# A nanobody against a PLAT domain-containing protein

A tyrosine stands out from a strand of the target, a PLAT domain-containing protein from Bacteroidota, offering both an aromatic face and a hydroxyl group. The binder is a nanobody (VHH), and each step makes one or more substitutions in the best design so far, called the incumbent. Every structure here is a computer prediction, and every outcome is calculated from the modelled interface rather than measured.

Target sequence: MKTIQILLALSLMMIAQACETEIPETDVDPPTFSIKITGDGFNETFDQDTDFDSFELNLREGSEYTFLISGGDTGGLKRFEVYFAPDHIQMNPNLSGNWVHTSLSTLTDMLYWTGNASSPLTGTLLNGTFVAEGDSVSSPITFYLTDYGGSEGSSNVTSASLNVYSGDHATEIKYF

Starting nanobody: EVQLVESGGGLVQAGGSLRLSCVASGIPMPKHMLAWYRQPPGNERDWVATIFKSAEFYADSVKGRFTVSRDNAKNTLYLQMNSLEPEDTATYYCWDRPAEIWGQGTLVTVSS

Predicted structure:
């Protein structure tokens, strides 16, 4: 089931790169997202339905991980933001399309994607790698997405914070 | 309707402390990304701090001196400002990201 869901998500991302839409009159369904993280024998996907408050993701310091981030909204995706600490998550994104990597401060970077209301898209994706740095370091990765909310409504929001703990340990999900 | 009201500004000596409050209405605060900005006299509005769930983000100029927090039961965003410097003089605004709404601002003046 997870393998099939991963393949379907990748297929949707390919279709979403080609899929233009129109903003509907009403849209009350919030955006969806996923992040797949692979490396150090670990392979898991997290999404908007994940209970992020129930666990932390342990990362082995010095290890390199591959990520695939996707976002979607059938009524048009307006904005997708990813916040992280660059000292502890040394990000190497394959920036393309409207994705931008910017520094908010020496302690916080953001990857962001912005839609175009005149030519709305139902999704976007971003892949790349990152290196986990620091021993016994807590470094959350925060996701924030909005849609257009339809032509008559307000934007819907999807947001989440993945608790990351880096150190001299195996890469694994540690439930509280 | 969303409404944000800042308070707690005033005149303070360099090295002193202030705590700003932003009372929100119409916001499901636990789910919203909230921020503090400031506008020094004659200058553009600058980002200060952001809070979302357990994550806190700070501008370099305030890191270690300012702390953002929230009380979901009181629907209030806070900014604790310590070790204030004259360069911190500004009107401070709270911002609700999803609604794209600003408060009216509260003036902080730090005297040397």
């Amino acid at each position: 089931m997870k393998t099939i869901q991963i393949l379907l998500a990748l297929s949707l991302m390919m279709i979403a790169q080609a899929c233009e839409t129109e903003i509907p009159e009403t849209d009350v369904d919030p955006p969806t997202f996923s992040i797949k993280i692979t490396g150090d024998g670990f392979n898991e996907t997290f999404d908007q339905d994940t209970d992020f408050d129930s666990f932390e993701l342990n990362l082995r310091e010095g290890s390199e991980y591959t990520f695939l981030i996707s976002g979607g909204d059938t009524g048009g995706l307006k904005r997708f933001e990813v916040y992280f600490a660059p000292d502890h998550i040394q990000m190497n994104p394959n920036l393309s399309g409207n994705w931008v990597h910017t520094s908010l401060s020496t302690l916080t970077d953001m990857l962001y994607w912005t839609g175009n209301a005149s030519s709305p898209l139902t999704g976007t994706l971003l892949n790349g790698t990152f290196v986990a740095e620091g021993d016994s370091v807590s470094s959350p990765i925060t996701f924030y997405l909005t849609d257009y909310g339809g032509s008559e409504g307000s934007s819907n929001v999807t947001s989440a914070s993945l608790n990351v703990y880096s150190g001299d340990h195996a890469t694994e999900i540690k439930y509280f | 309707e969303v409404q944000l009201v800042e308070s707690g500004g005033g005149l303070v000596q360099a090295g002193g402390s202030l705590r700003l409050s932003c009372v929100a209405s119409g916001i499901p605060m636990p789910k919203h990304m909230l921020a503090w900005y400031r506008q020094p006299p004659g200058n553009e509005r600058d980002w200060v701090a952001t809070i979302f769930k357990s994550a806190e983000f700070y501008a370099d100029s305030v890191k270690g001196r300012f702390t953002v927090s929230r009380d979901n039961a009181k629907n209030t965003l806070y900014l604790q400002m310590n070790s204030l410097e004259p360069e911190d003089t500004a009107t401070y605004y709270c911002w609700d990201r999803p609604a794209e709404i600003w408060g009216q601002g509260t003036l902080v003046t730090v005297s040397s």

Residues are numbered sequentially along each chain, not by an antibody scheme. The tyrosine is target Tyr144, and at the start binder Met33, Arg97 and Pro98 gather around it.

## CDR2 and the neighbouring loops

Problem (step 1): Does p.Ala55Leu improve predicted binding, or is it a liability?

Solution: Neither; it is predicted to be about neutral. Binder Ala55, in CDR2, rests against Pro140 in a target loop. Leucine keeps that contact and also reaches target Thr142, while binder Phe52 trades target Ala160 for Tyr144. The larger side chain fits without evident benefit, so Ala55 stays.

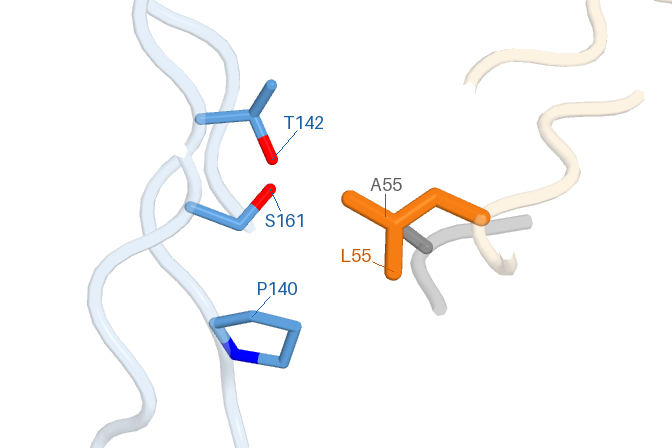
The p.Ala55Leu substitution, with the old side chain in gray, the new one in orange, and target Pro140, Thr142 and Ser161 in blue. Throughout, dashed lines are the polar contacts of just the one model drawn; the text goes by what most predictions agree on, which may be fewer bonds.

Problem (step 2): Does p.Phe52Trp strengthen or weaken the modelled complex?

Solution: It is predicted to weaken it greatly. Binder Phe52, in CDR2, lies across target Thr142, Ser159 and Ala160, small strand residues that a flat ring can cover. With tryptophan, the nanobody has no reliable placement. The double ring may be too bulky for this patch, and Phe52 remains.

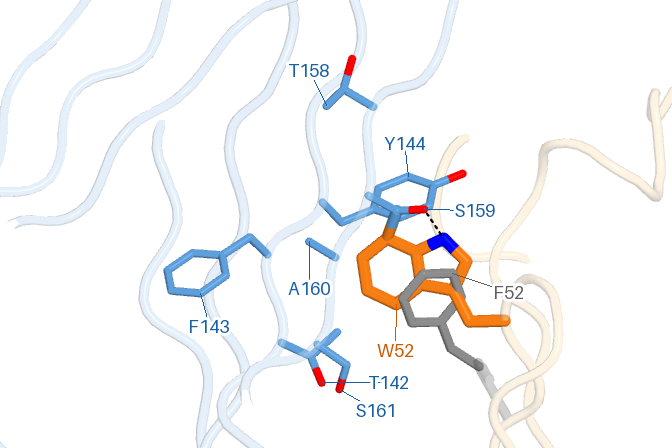
The p.Phe52Trp substitution among target residues including Thr142, Tyr144, Ser159 and Ala160.

Problem (step 3): Is p.Lys31Leu+p.Met33Val worth making in the binder?

Solution: Not for binding; no real change is expected. In CDR1, Lys31 only grazes target Ser159, and leucine finds no lasting partner. Binder Met33 touches target Tyr83 and Tyr144, whereas the shorter valine reaches only Tyr144. Binder Phe52 leaves target Ser159 and Ala160 for both tyrosines, perhaps compensating, and binder Pro98 loses Tyr144. Neither substitution is kept.

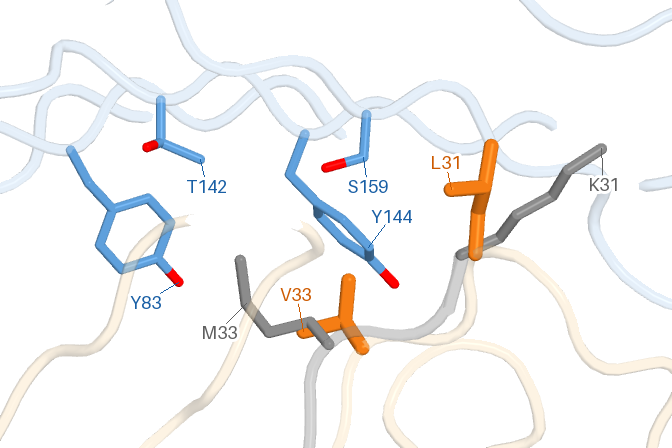
The p.Lys31Leu+p.Met33Val pair with target Tyr83, Thr142, Tyr144 and Ser159.

Problem (step 4): What happens to predicted binding with p.Tyr58Met+p.Glu100Phe?

Solution: It gets far weaker in the model. Binder Tyr58 has a backbone hydrogen bond to target Ser105, and Glu100, in CDR3, brushes target Lys78. The variant cannot be placed with confidence. Losing either the ring at 58 or the negative charge at 100 could matter, but the effects cannot be separated. The incumbent stands.

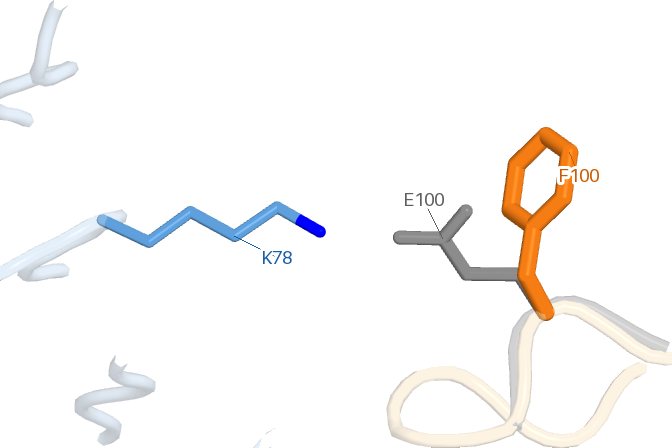
The p.Glu100Phe substitution near target Lys78, with the variant laid onto the earlier design's pose.

Problem (step 5): Does p.Met33Gln improve predicted binding, or is it a liability?

Solution: It is a predicted liability. Binder Met33 lays a nonpolar chain against the rings of target Tyr83 and Tyr144, and with glutamine the pose becomes uncertain. The two side chains are similar in length, which suggests that the polar amide is the difficulty: burying it costs hydrogen bonds to water. Met33 stays.

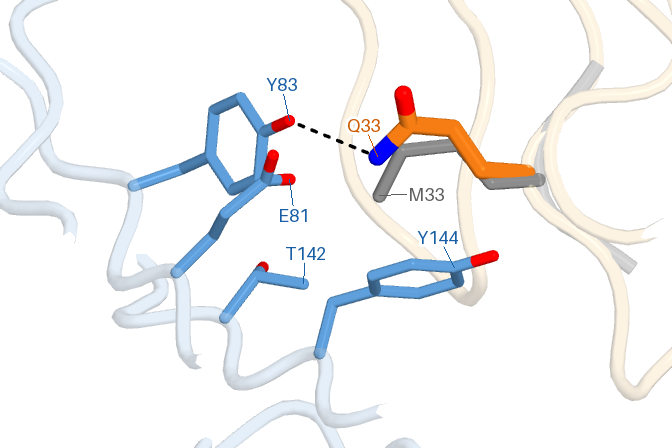
The p.Met33Gln substitution beside target Glu81, Tyr83, Thr142 and Tyr144.

Problem (step 6): Does p.Phe52Gly strengthen or weaken the modelled complex?

Solution: It weakens it, by this prediction. Glycine removes the ring that covers target Thr142, Ser159 and Ala160, and no dependable pose emerges. Taken with the tryptophan result, this suggests that the patch needs filling by something about the size of a single ring. The binder keeps Phe52.

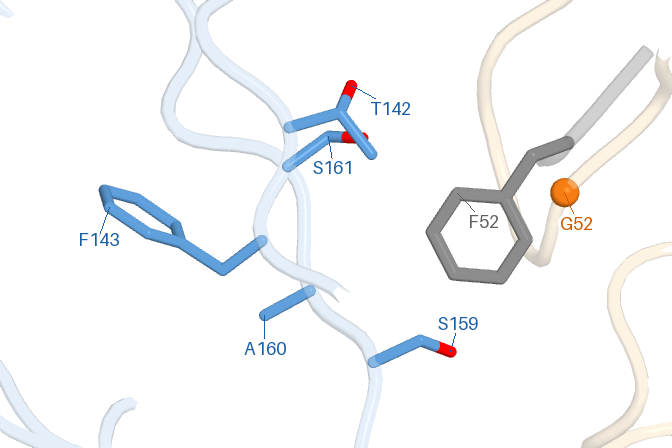
The p.Phe52Gly substitution facing target Thr142, Phe143, Ser159, Ala160 and Ser161.

Problem (step 7): Is p.Pro98Phe worth adopting?

Solution: Not for binding, which is expected to stay about level. Binder Pro98, in CDR3, sits against target Tyr144 and Val157. Phenylalanine holds only Val157, and binder Met33 also loses its contact with Tyr144. The extra hydrophobic bulk seems to buy nothing, and the incumbent is unchanged.

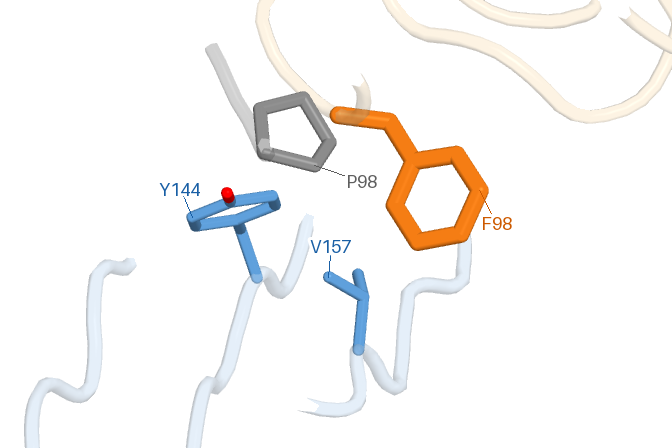
The p.Pro98Phe substitution next to target Tyr144 and Val157.

Problem (step 8): What happens to predicted binding if we go with p.Ala55Gly?

Solution: It is computed to get weaker. Glycine lacks the methyl group that meets target Pro140, and the model no longer settles on a trustworthy arrangement. The lost contact may be responsible, or glycine may make CDR2 too flexible. Ala55 is retained.

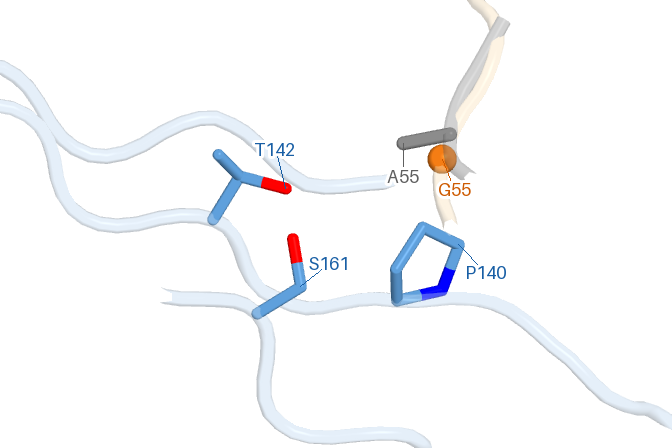
The p.Ala55Gly substitution with target Pro140, Thr142 and Ser161.

Problem (step 9): Does p.Phe57Leu improve predicted binding, or is it a liability?

Solution: Neither; the prediction is roughly neutral. Binder Phe57 leans on target Tyr83 and Thr108, and leucine reaches both. Elsewhere, binder Lys53 picks up target Ser159 while binder Phe52 lets go of target Ala160. Hydrophobic contact appears sufficient at 57 without an aromatic ring, but with no gain, Phe57 stays.

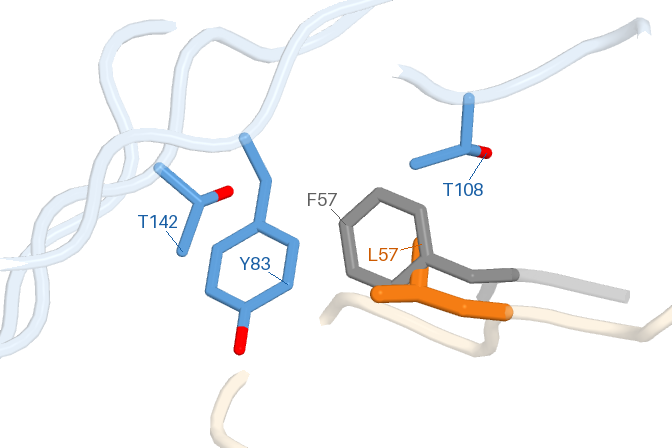
The p.Phe57Leu substitution beside target Tyr83, Thr108 and Thr142.

## CDR1 and the CDR2 contact with target Pro140

Problem (step 10): Does p.Pro28Asp strengthen or weaken the modelled complex?

Solution: It is predicted to strengthen it greatly, and the variant becomes the incumbent. Neither proline nor aspartate at this CDR1 position makes a persistent target contact, and binder Pro98 loosens against target Tyr144 and Val157. The contacts therefore do not explain the gain. Replacing a rigid proline with a charged residue might alter the loop's shape or electrostatics, but that is conjecture.

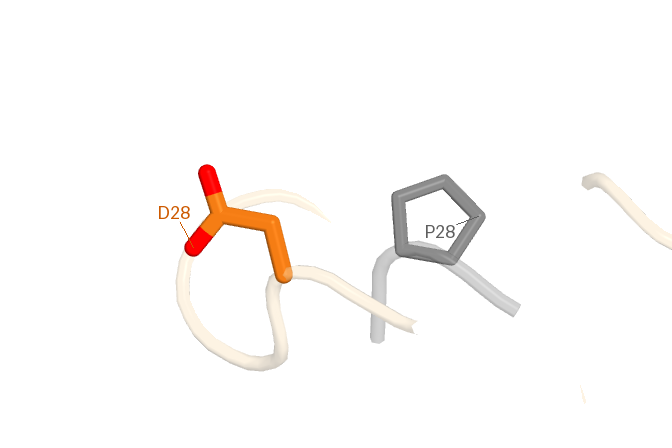
The p.Pro28Asp substitution, with no target residue close enough to be drawn.

Problem (step 11): Is p.Ala55Met worth making?

Solution: Probably not; binding is predicted to fall. Methionine touches target Thr142 instead of Pro140. Its CDR2 neighbours lose ground too: Phe52 parts from target Ser161, Lys53 loses a salt bridge to target Asp53, and Ser54 loses a hydrogen bond to target Asn163. A new salt bridge from binder Glu100 to target Lys78 does not make up the difference. Since leucine is tolerated in the starting design, keeping the Pro140 contact may matter more than size alone. Ala55 stays.

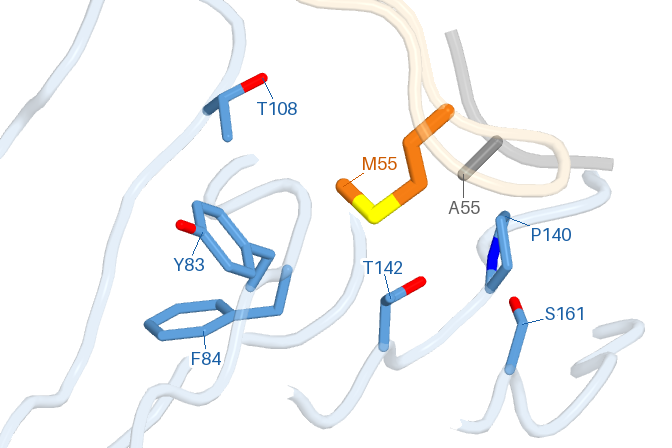
The p.Ala55Met substitution among target residues including Tyr83, Pro140, Thr142 and Ser161.

## CDR3 and the surface around target Tyr144

Problem (step 12): What happens to predicted binding with p.Arg97Lys+p.Pro98Met?

Solution: It improves in the model, and both substitutions enter the incumbent. Binder Arg97 forms a salt bridge with target Glu81, hydrogen bonds to target Tyr83 and lies against Tyr144, but it also sits near the positive charge of target Arg79. Lysine keeps the salt bridge and the Tyr144 contact, shedding the hydrogen bond and the close approach to Arg79. Binder Met98 settles on target Val157, which proline only skims. Less repulsion or closer packing could each help, so neither substitution gets sole credit.

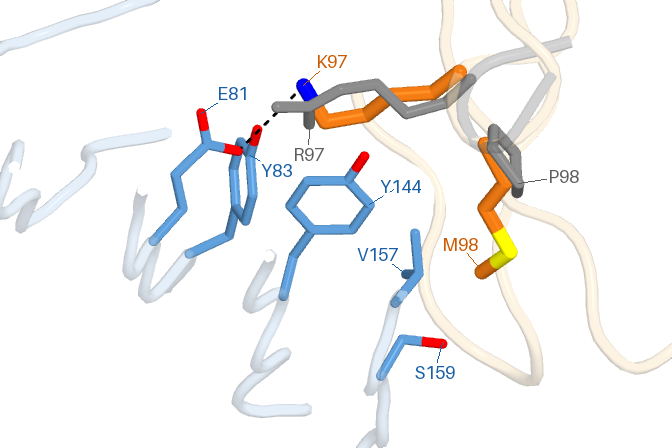
The p.Arg97Lys+p.Pro98Met pair with target Glu81, Tyr83, Tyr144, Val157 and Ser159.

Problem (step 13): Does p.Lys97Ile improve predicted binding, or is it a liability?

Solution: It is predicted to be a severe liability. Binder Lys97 offers a charged tip to target Glu81 and a hydrocarbon stem to target Tyr144. Isoleucine is shorter, branched and uncharged, and the variant has no convincing pose. The missing salt bridge is a likely cause, and Lys97 remains.

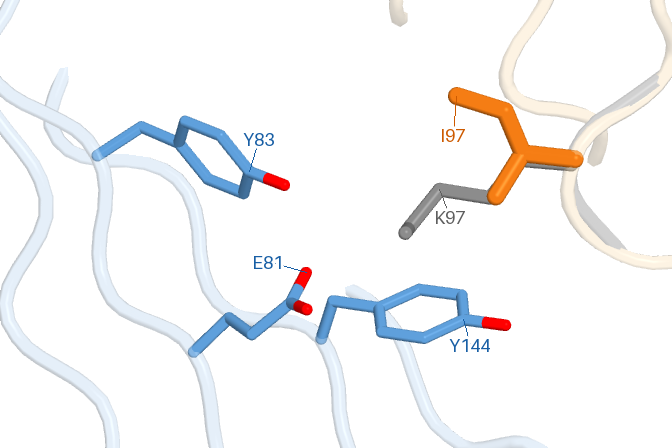
The p.Lys97Ile variant laid onto the earlier design's pose, near target Glu81, Tyr83 and Tyr144.

Problem (step 14): Does p.Met33Phe+p.Phe52Tyr strengthen or weaken the modelled complex?

Solution: It does neither, as far as the prediction shows. Binder Phe33 keeps methionine's contact with target Tyr144 and adds target Thr142. Binder Tyr52 covers the same patch as phenylalanine, adding hydrogen bonds to the backbone of target Ser159 and Ala160 and to the Ser159 side chain. Binder Lys63 loses a hydrogen bond to target Thr106. The new bonds may only repay the cost of taking a hydroxyl out of water. The pair is not carried forward.

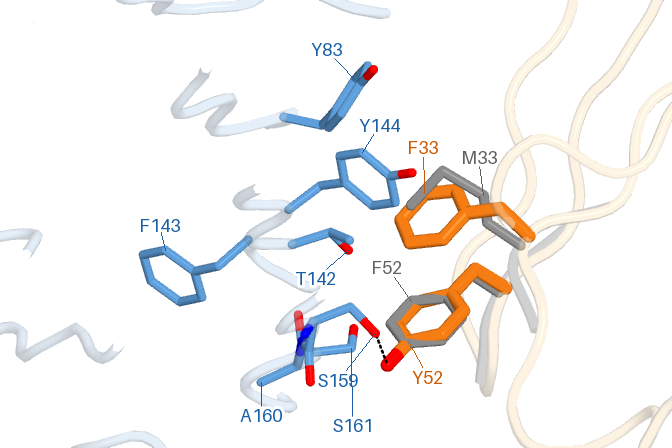
The p.Met33Phe+p.Phe52Tyr pair among target residues including Thr142, Tyr144, Ser159 and Ala160.

Problem (step 15): Is p.Met98Asp worth making in the binder?

Solution: Probably, yes. A gain in binding is predicted, and Asp98 joins the incumbent. Where methionine meets only target Val157, aspartate also lies against target Tyr144 and hydrogen bonds to it through both backbone and side chain. Binder Met33 regains target Tyr83. A short polar residue plausibly suits a spot beside the tyrosine hydroxyl better than a long nonpolar one.

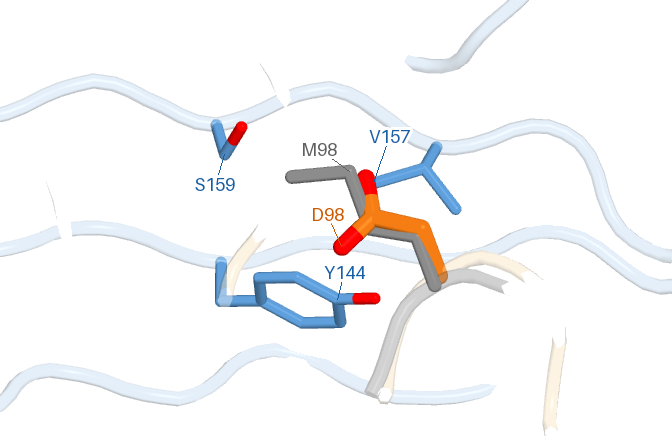
The p.Met98Asp substitution beside target Tyr144, Val157 and Ser159.

Problem (step 16): What happens to predicted binding if we go with p.Lys97Tyr?

Solution: It is expected to get far weaker. Binder Tyr97 still touches target Tyr144 and makes a backbone hydrogen bond to it, but the salt bridge with target Glu81 is gone, and binder Asp98 loses its whole hold on Tyr144. New hydrogen bonds from binder Asp98 and Glu100 to target Ser159 and Ser155, respectively, do not compensate, nor does binder Met33 reaching target Thr142. As with isoleucine, the result points to a need for positive charge. Lys97 stays.

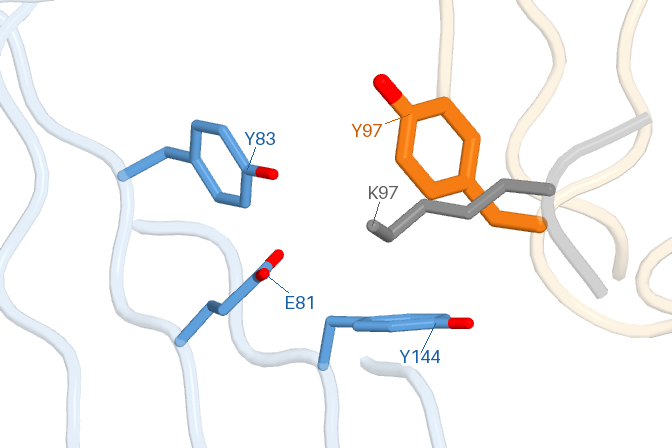
The p.Lys97Tyr substitution with target Glu81, Tyr83 and Tyr144.

Problem (step 17): Does p.Asp98Asn improve predicted binding, or is it a liability?

Solution: Neither; it is computed to be about neutral. Asparagine, similar in shape but uncharged, keeps target Val157 while losing the hydrogen bonds and packing with target Tyr144. Those contacts and the negative charge thus seem dispensable, and aspartate's advantage over methionine may owe more to being small and polar. The incumbent keeps Asp98.

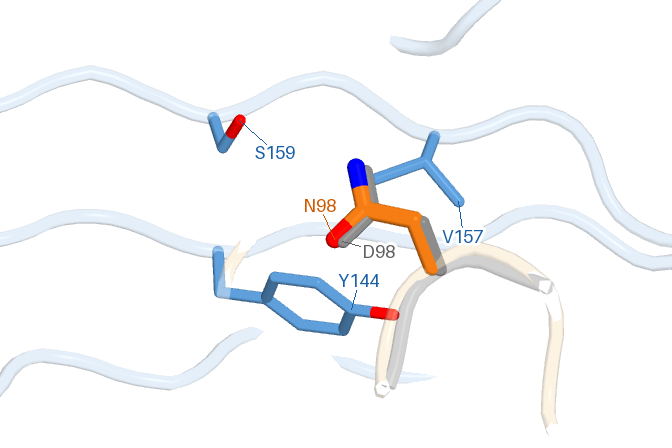
The p.Asp98Asn substitution next to target Tyr144, Val157 and Ser159.

## The whole interface

The best design overall is the incumbent from step 15, which differs from the start by p.Pro28Asp+p.Arg97Lys+p.Pro98Asp. It is predicted to bind far better than the starting nanobody, and its interface is modelled with confidence.

Final nanobody: EVQLVESGGGLVQAGGSLRLSCVASGIDMPKHMLAWYRQPPGNERDWVATIFKSAEFYADSVKGRFTVSRDNAKNTLYLQMNSLEPEDTATYYCWDKDAEIWGQGTLVTVSS

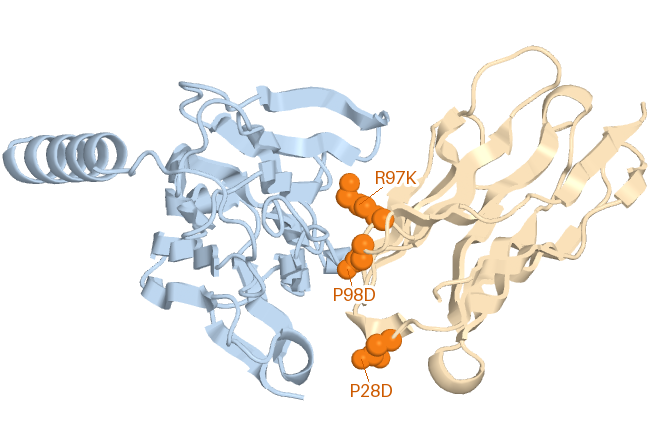
The whole final complex, with the target in pale blue, the binder in pale orange and the side chains that differ from the start as orange spheres.

In CDR3, the predictions favor a positive side chain at binder position 97 that pairs with target Glu81 and lies along target Tyr144. Lysine serves in the best design, while isoleucine and tyrosine fare far worse. At 98 they favor a small polar residue, aspartate or asparagine, beside target Val157.

In CDR1, they favor aspartate over proline at 28, for reasons the contacts leave open, and a nonpolar residue such as methionine at 33, against the target's tyrosines. In CDR2, they favor a single aromatic ring at 52 over target Thr142 and Ser159 to Ser161, alanine or leucine at 55 against target Pro140, and phenylalanine or leucine at 57 against target Tyr83 and Thr108.

Other contacts complete the modelled interface without being tested individually. Binder Lys53 and Ser54 meet target Asp53 and Asn163, while binder Trp47, Tyr58, Asp60 and Lys63 line the target stretch from Leu104 to Leu107.

The predictions argue against removing the charge at binder position 97, placing tryptophan or glycine at 52, glycine or methionine at 55, or glutamine at 33, and combining methionine at 58 with phenylalanine at 100.